Client: My target is a HEAT repeat protein from Catenibacillus scindens: MSKLDKVQKVVHKGKVHELVKLTQDKEEEIRMAAVSGLGEVGGDDGFNALIALLESEDEEIKIAAVKALAIVNNDHAETHLRYLMEHDSNPKIQEAIRKSLSILSKSSH

My starting design is a 69-residue minibinder: NGNDDEEEENREYIRFLERIRRHLARFYREEYERMRREGASEEEIRDHLRGMVSAMGFLRRLLAEARAQ

The predicted pose of the binder on its target:
Amino acid sequence: MSKLDKVQKVVHKGKVHELVKLTQDKEEEIRMAAVSGLGEVGGDDGFNALIALLESEDEEIKIAAVKALAIVNNDHAETHLRYLMEHDSNPKIQEAIRKSLSILSKSSH
Amino acid sequence: NGNDDEEEENREYIRFLERIRRHLARFYREEYERMRREGASEEEIRDHLRGMVSAMGFLRRLLAEARAQ
């Protein structure tokens, strides 16, 4: 069984703490799958994990967390993304935020 | 050996979590002070920063688990 298959099993079982560990894996593919998996699991813990990851010093993790927040079913995702956009001047981060906010606005509740 | 690698990976994970927690805590304090200077009520501040407080509590739990390994 591949390591990516293991990540998907962790997602299906909803094991958020294990997914956060996997965001620090040596392999980029595994890290990105873990961050995306936090969005798929969702819930309070998935959302909290993604909010925490917005403070990562790793640009790729931040971008992935921003993207994952667009698919999390949590009313507060837009508020946090706008907050980060005001405080992170990195153009790549800002572009990712704009795309995620666009997705969230089209999904309107 | 394999055991040393696992312990090193866990220490790196703990350092990662500690760094994230420090960044969130600093960000929380800076925003709290800004909102206070702008005249926001404690209720307004609490509502605005609720997600950060929740994420900091979550990080506390992750750190406790990792340190128990």

How does it sit?

Consultant: Two helices lie against the target. The first runs from the target's Val20 and Lys21 past Ala52, Glu55 and Glu57 to Tyr83. The second sets the binder's Phe58 among the target's Val16, Val20, Asp45, Asn48 and Ala49, with the binder's Leu62 nearby. All structures and binding outcomes here are computed, with no measured affinities behind them.

Client: My Leu59 grazes the target's Ala52, and my Leu62 rests on its His17 and Val20. Does L59A with L62E improve binding, or is it a liability?

Consultant: It's a major predicted liability. Ala59 has no lasting contact, and Glu62 hydrogen-bonds to the target's His17 but leaves Val20. Lost nonpolar cover probably hurts, though either edit could be responsible.

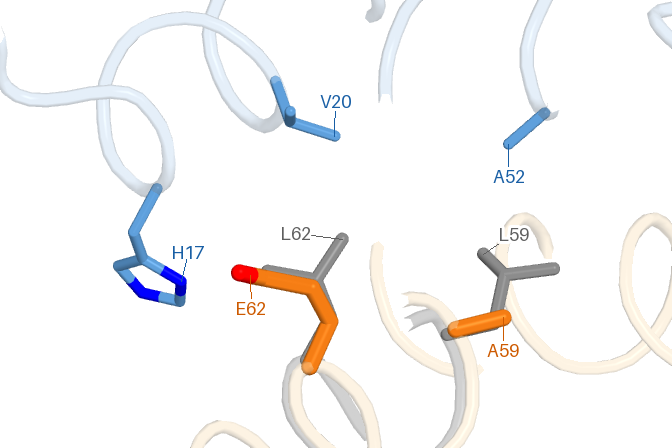
L62E and L59A near the target's His17, Val20 and Ala52, with old side chains gray, new ones orange and target residues blue. The close-ups each come from a single predicted structure, whose polar contacts are dashed; the text counts only contacts that most of the models share.

Client: My Ile20 touches the target's Ala52, Glu55 and Ser56, and my Ala55 its Ile51. Suppose I20M and A55L were present. Would the binder be poorer?

Consultant: No, it's predicted to be better. Met20 keeps those partners, and Leu55 adds the target's Asn48. The longer side chains may fill the interface more fully. Both carry forward, sharing the credit.

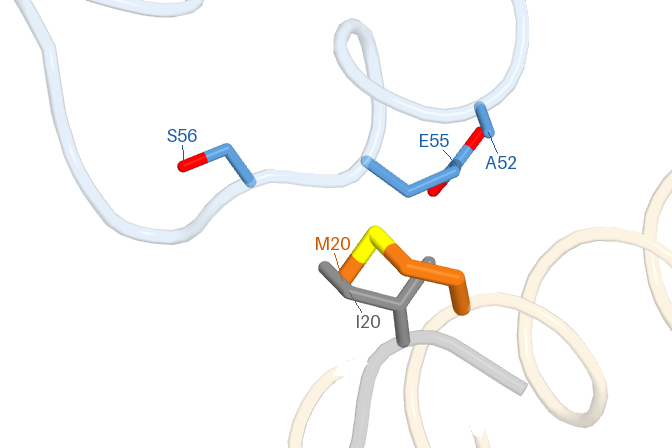
I20M beside the target's Ala52, Glu55 and Ser56.

Client: My Ser54 hydrogen-bonds to the target's Asn48. Is the S54E variant a weaker or stronger partner?

Consultant: Much weaker, the prediction says. That bond disappears, as does the salt bridge from your Arg61 to the target's Asp45. Glutamate is probably too long here, and unwelcome near an acidic residue.

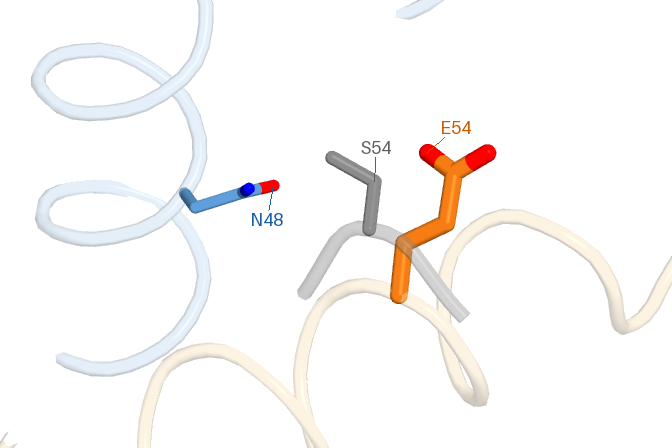
S54E beside the target's Asn48.

Client: My His23 hydrogen-bonds to the target's Glu55, while my Gly2 and His48 currently make no lasting contact. Do G2N, H23R and H48F disrupt association?

Consultant: No, they're predicted to promote it. Arg23 bonds to the backbone of the target's Glu55 and forms a salt bridge with Glu57. Phe48 brushes the target's Thr79, and Asn2 stays clear. A positive charge plausibly suits that acidic patch, but its share is unknown. All three carry forward.

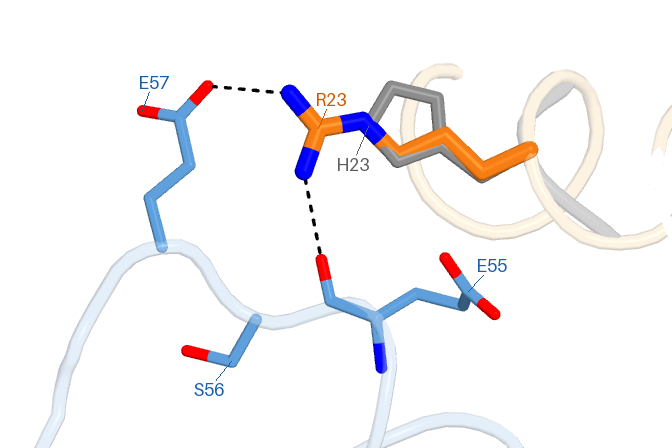
H23R near the target's Glu55, Ser56 and Glu57.

Client: My Leu17 skims the target's Val20, my Glu31 touches its Thr79, and my Leu62 covers its His17 and Val20. Would ordering L17F, E31D and L62Y give me a better binder?

Consultant: No, a far worse one is expected than the best design so far. Phe17 settles on the target's Val20 and Tyr62 bonds to its His17 backbone, but Asp31 almost loses Thr79. The rings may crowd the Val20 area, although no edit is isolated.

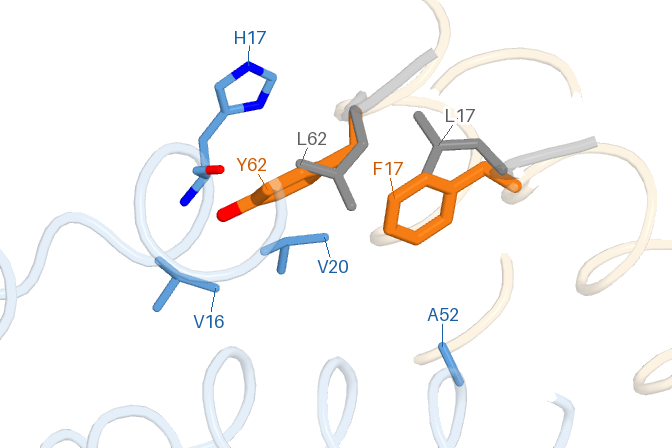
L62Y and L17F around the target's Val16, His17, Val20 and Ala52.

Client: My Arg23 engages the target's Glu55 and Glu57, my Leu24 lies on its Ala52 and Glu55, and my Phe48 brushes its Thr79. Good or bad for binding: R23K, L24Y and F48Y?

Consultant: Very bad, as modelled. Lys23 preserves arginine's contacts, Tyr24 adds a bond to the target's Ile51 backbone, and Tyr48 leans on Thr79. Your Asp47 loses its bond to the target's His76. The tyrosines may be too bulky, but the contacts don't clearly explain the drop.

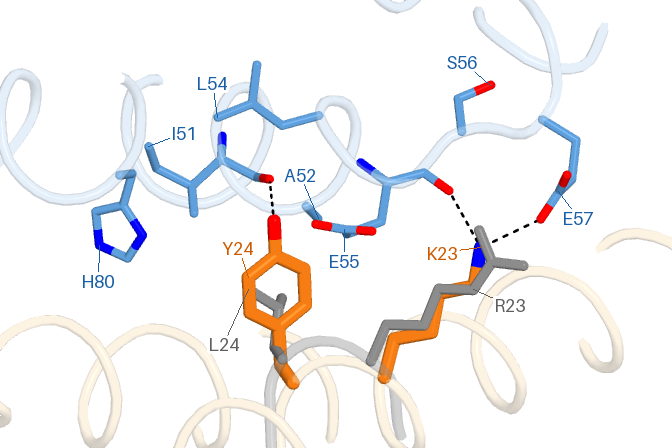
L24Y and R23K near the target's Ile51, Ala52, Glu55 and Glu57.

Client: Again my Leu62, on the target's His17 and Val20. Does L62F alone improve binding, or is it a liability?

Consultant: It's a predicted liability. Phe62 reaches the target's Val16, but your Phe58 loses that contact and your Glu65 loses its bond to His17. The ring seems to gain ground at its neighbors' expense.

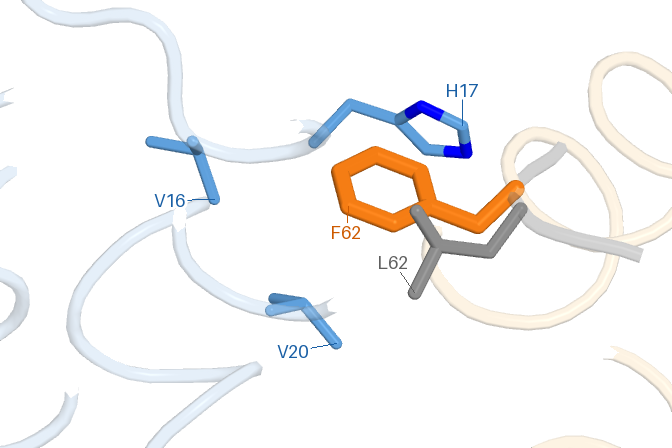
L62F against the target's Val16, His17 and Val20.

Client: My Phe16 rests on the target's Gln24. Suppose F16M were present. Would binding be poorer?

Consultant: No, better, by prediction. Met16 keeps the target's Gln24, and your Met20 now reaches its Leu53, though your Glu9 loses a salt bridge to its Lys26. A flexible chain may let the helix settle more snugly. F16M joins the best design so far.

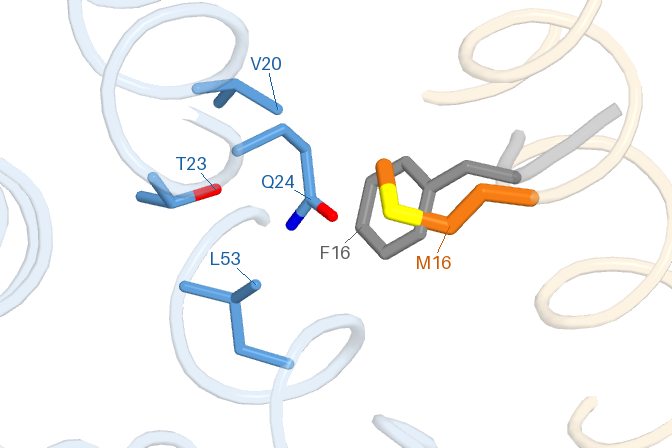
F16M near the target's Val20, Gln24 and Leu53.

Client: My Tyr28 lies against the target's His80 and hydrogen-bonds to it. Is the Y28H variant weaker or stronger?

Consultant: Apparently neither, in the model. His28 makes no lasting target contact, which suggests the tyrosine's bond contributes little. Tyr28 stays.

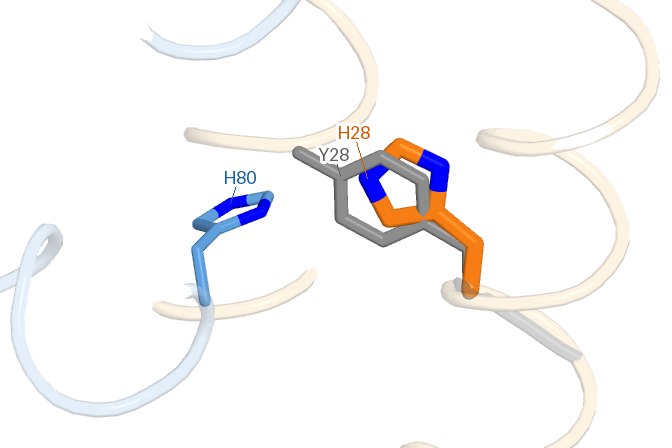
Y28H near the target's His80.

Client: Does Y28Q, replacing that same partner of the target's His80, disrupt association?

Consultant: No, predicted association is essentially unaffected. Gln28 also lets go of the target, so even a ring seems unnecessary here. The edit isn't kept.

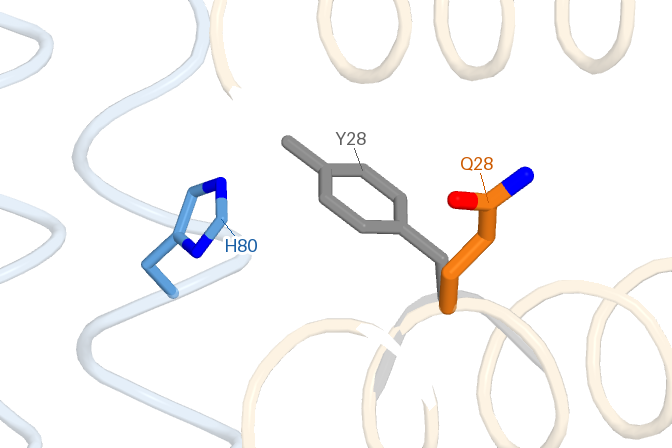
Y28Q near the target's His80.

Client: My Glu65 touches and hydrogen-bonds to the target's His17. Would ordering E65A give me a better binder?

Consultant: No, a roughly equivalent one is expected. Ala65 scarcely reaches the target's His17, while your Gln69 gains a bond to its Lys21. Bonds at this edge may be interchangeable. Glu65 stays.

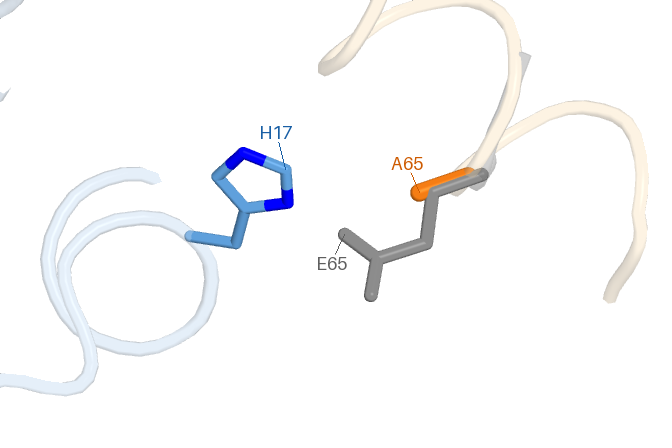
E65A beside the target's His17.

Client: My Arg23 touches the target's Glu55 and pairs with its Glu57, and my Glu31 meets its Thr79. Good or bad: R23H with E31Q?

Consultant: Neither, computationally, so they aren't kept. His23 gives up the salt bridge but bonds to the target's Glu55, and Gln31 holds Thr79. Your Arg34 gains a salt bridge to the target's Glu86, which may compensate. Arginine at 23 doesn't look essential.

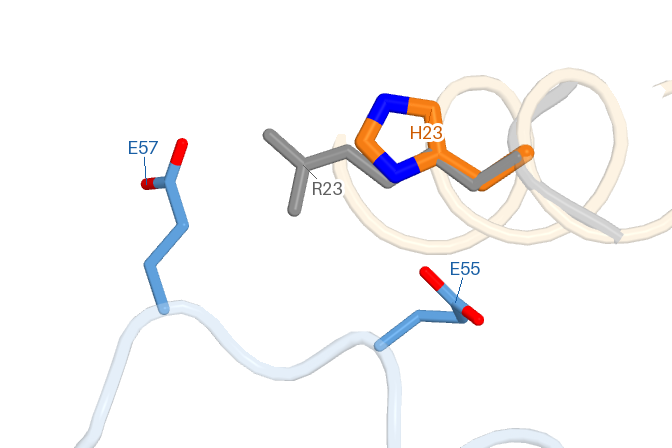
R23H near the target's Glu55 and Glu57.

Client: My Phe27 nestles against the target's Thr79, His80 and Tyr83. My Phe48 just reaches its Thr79, and my Gln69 its Lys21. Do F27K, F48Q and Q69I improve binding, or are they a liability?

Consultant: They're a severe predicted liability. Lys27 trades that whole patch for a salt bridge with the target's Glu55, the other two make no lasting contact, and your Leu24 leaves the target's Ala52. Losing Phe27's broad ring contact is my suspect, though it isn't isolated.

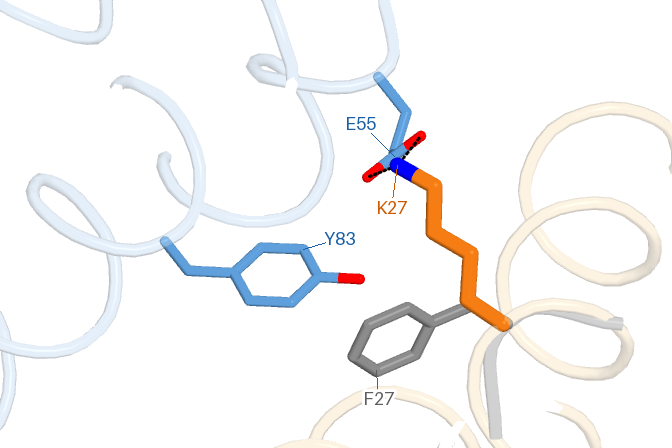
F27K near the target's Glu55 and Tyr83, with the old binder laid onto the new pose.

Client: My Glu31 touches the target's Thr79, and my Leu55 its Asn48. Suppose E31A and L55I were present. Would the binder be poorer?

Consultant: Yes, poorer in the prediction. Ala31 meets the target's Tyr83 instead, and Ile55 adds Ile51. Your Arg23 switches from the target's Glu57 to Glu55 and approaches its like-charged Lys62. The first helix may have shifted unfavorably, through either edit.

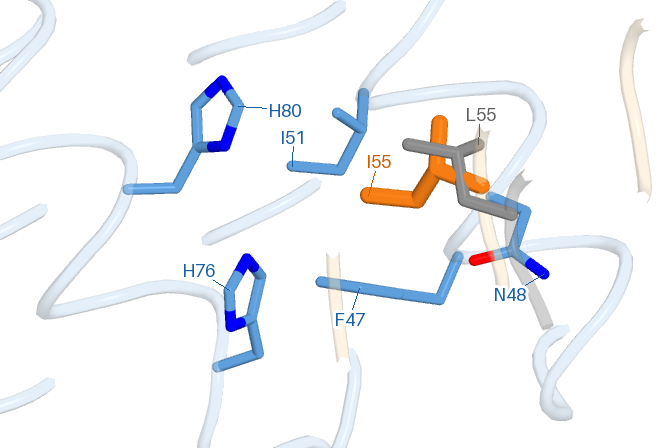
L55I near the target's Asn48, Ile51 and His80.

Client: My Arg23 pairs with the target's Glu57, and my Asp47 hydrogen-bonds to its His76. Is the variant with R23Y and D47V weaker or stronger?

Consultant: Weaker, it appears from the model. Tyr23 lies on the target's Glu55 and Tyr83 without a salt bridge, and Val47 hardly reaches His76. Since histidine is tolerated at 23, I suspect tyrosine's bulk or the lost Asp47 bond more than the missing salt bridge.

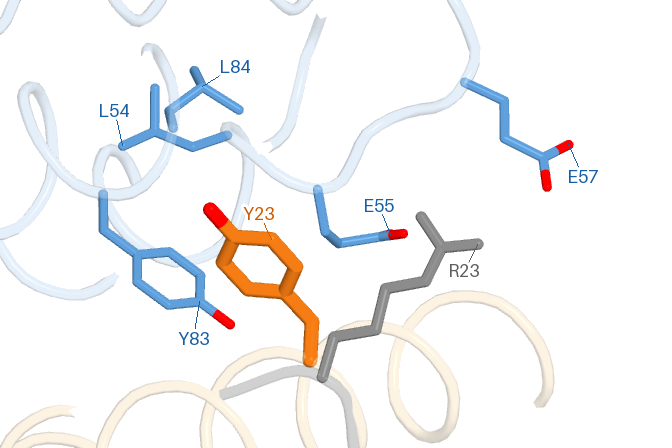
R23Y near the target's Glu55, Glu57 and Tyr83.

Client: My Phe58 sits among the target's Val16, Asp45, Asn48 and Ala49. Does F58Y disrupt association?

Consultant: Yes, the predicted disruption is large. Tyr58 keeps the same partners, so the contacts alone don't explain it. Its hydroxyl probably enters a tight site with no hydrogen bond to repay the loss of water.

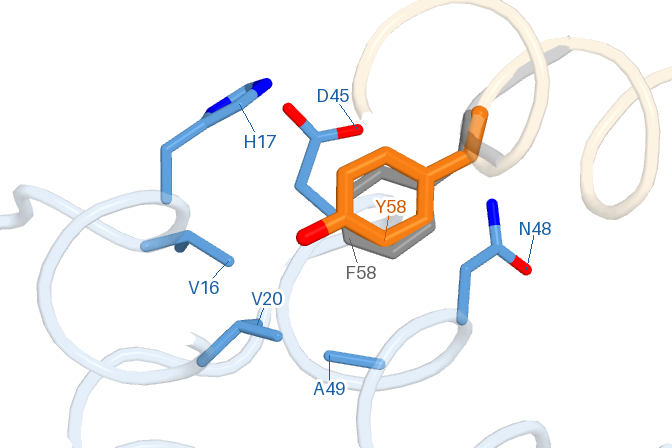
F58Y among the target's Val16, Asp45, Asn48 and Ala49.

Client: My Met16 touches the target's Gln24, my Ser54 bonds to its Asn48, and my Phe58 fills that same site. Would ordering M16N, S54Y and F58Y give me a better binder?

Consultant: No, a much worse one is predicted. Asn16 bonds to the target's Gln24 and Tyr54 to its Asp45, but Tyr58 loses Val16 and Asp45, and your Leu62 leaves the target's Val20. F58Y is costly alone, and the new bonds evidently don't rescue it.

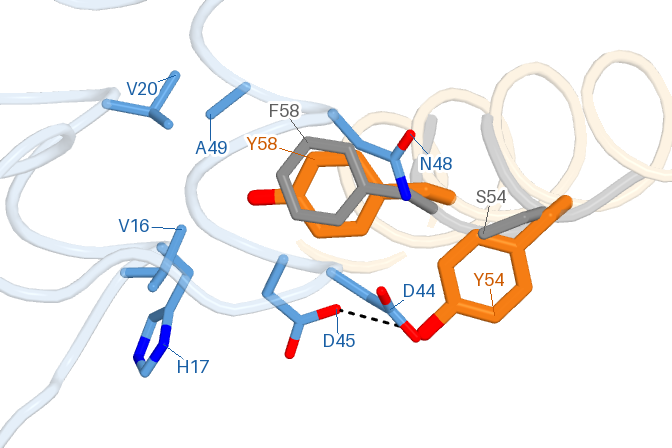
F58Y and S54Y near the target's Val16, Asp44, Asp45, Asn48 and Ala49.

Client: Which design is best overall?

Consultant: The one carrying G2N, F16M, I20M, H23R, H48F and A55L, predicted to bind far better than the start, with a confidently modelled interface: NNNDDEEEENREYIRMLERMRRRLARFYREEYERMRREGASEEEIRDFLRGMVSLMGFLRRLLAEARAQ

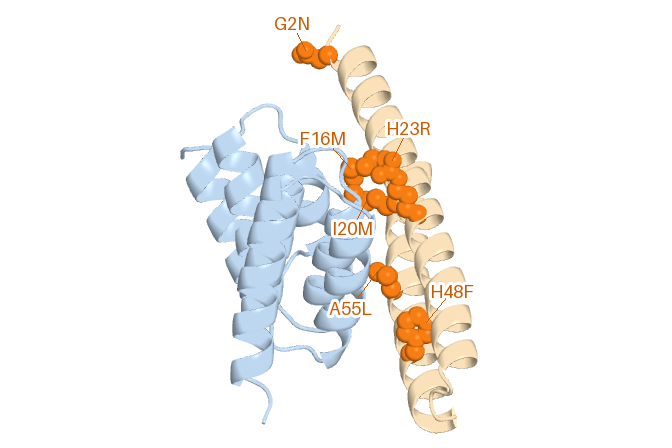
The whole final complex, with the target pale blue, the binder pale orange and side chains that differ from the start as orange spheres.

Client: What does this target want from a binder?

Consultant: On the binder's second helix, the predictions favor Phe58 by the target's Val16 and Ala49, Leu62 over its His17 and Val20, and a small Ser54 bonding to its Asn48. Single edits support each, arguing against a hydroxyl at 58, a ring at 62 and a long acid at 54.

On the first helix, they favor flexible Met16 by the target's Gln24. Evidence from combined edits supports Met20 and Leu24 over its Ala52, Phe27 against its Thr79, His80 and Tyr83, and arginine or histidine at 23 facing its Glu55 and Glu57, along with Leu55 on the second helix. Binder positions 28 and 65 look tolerant. Avoid trading well-fitted nonpolar packing for bulk or a new polar bond, since extra contacts often accompany weaker predicted binding here.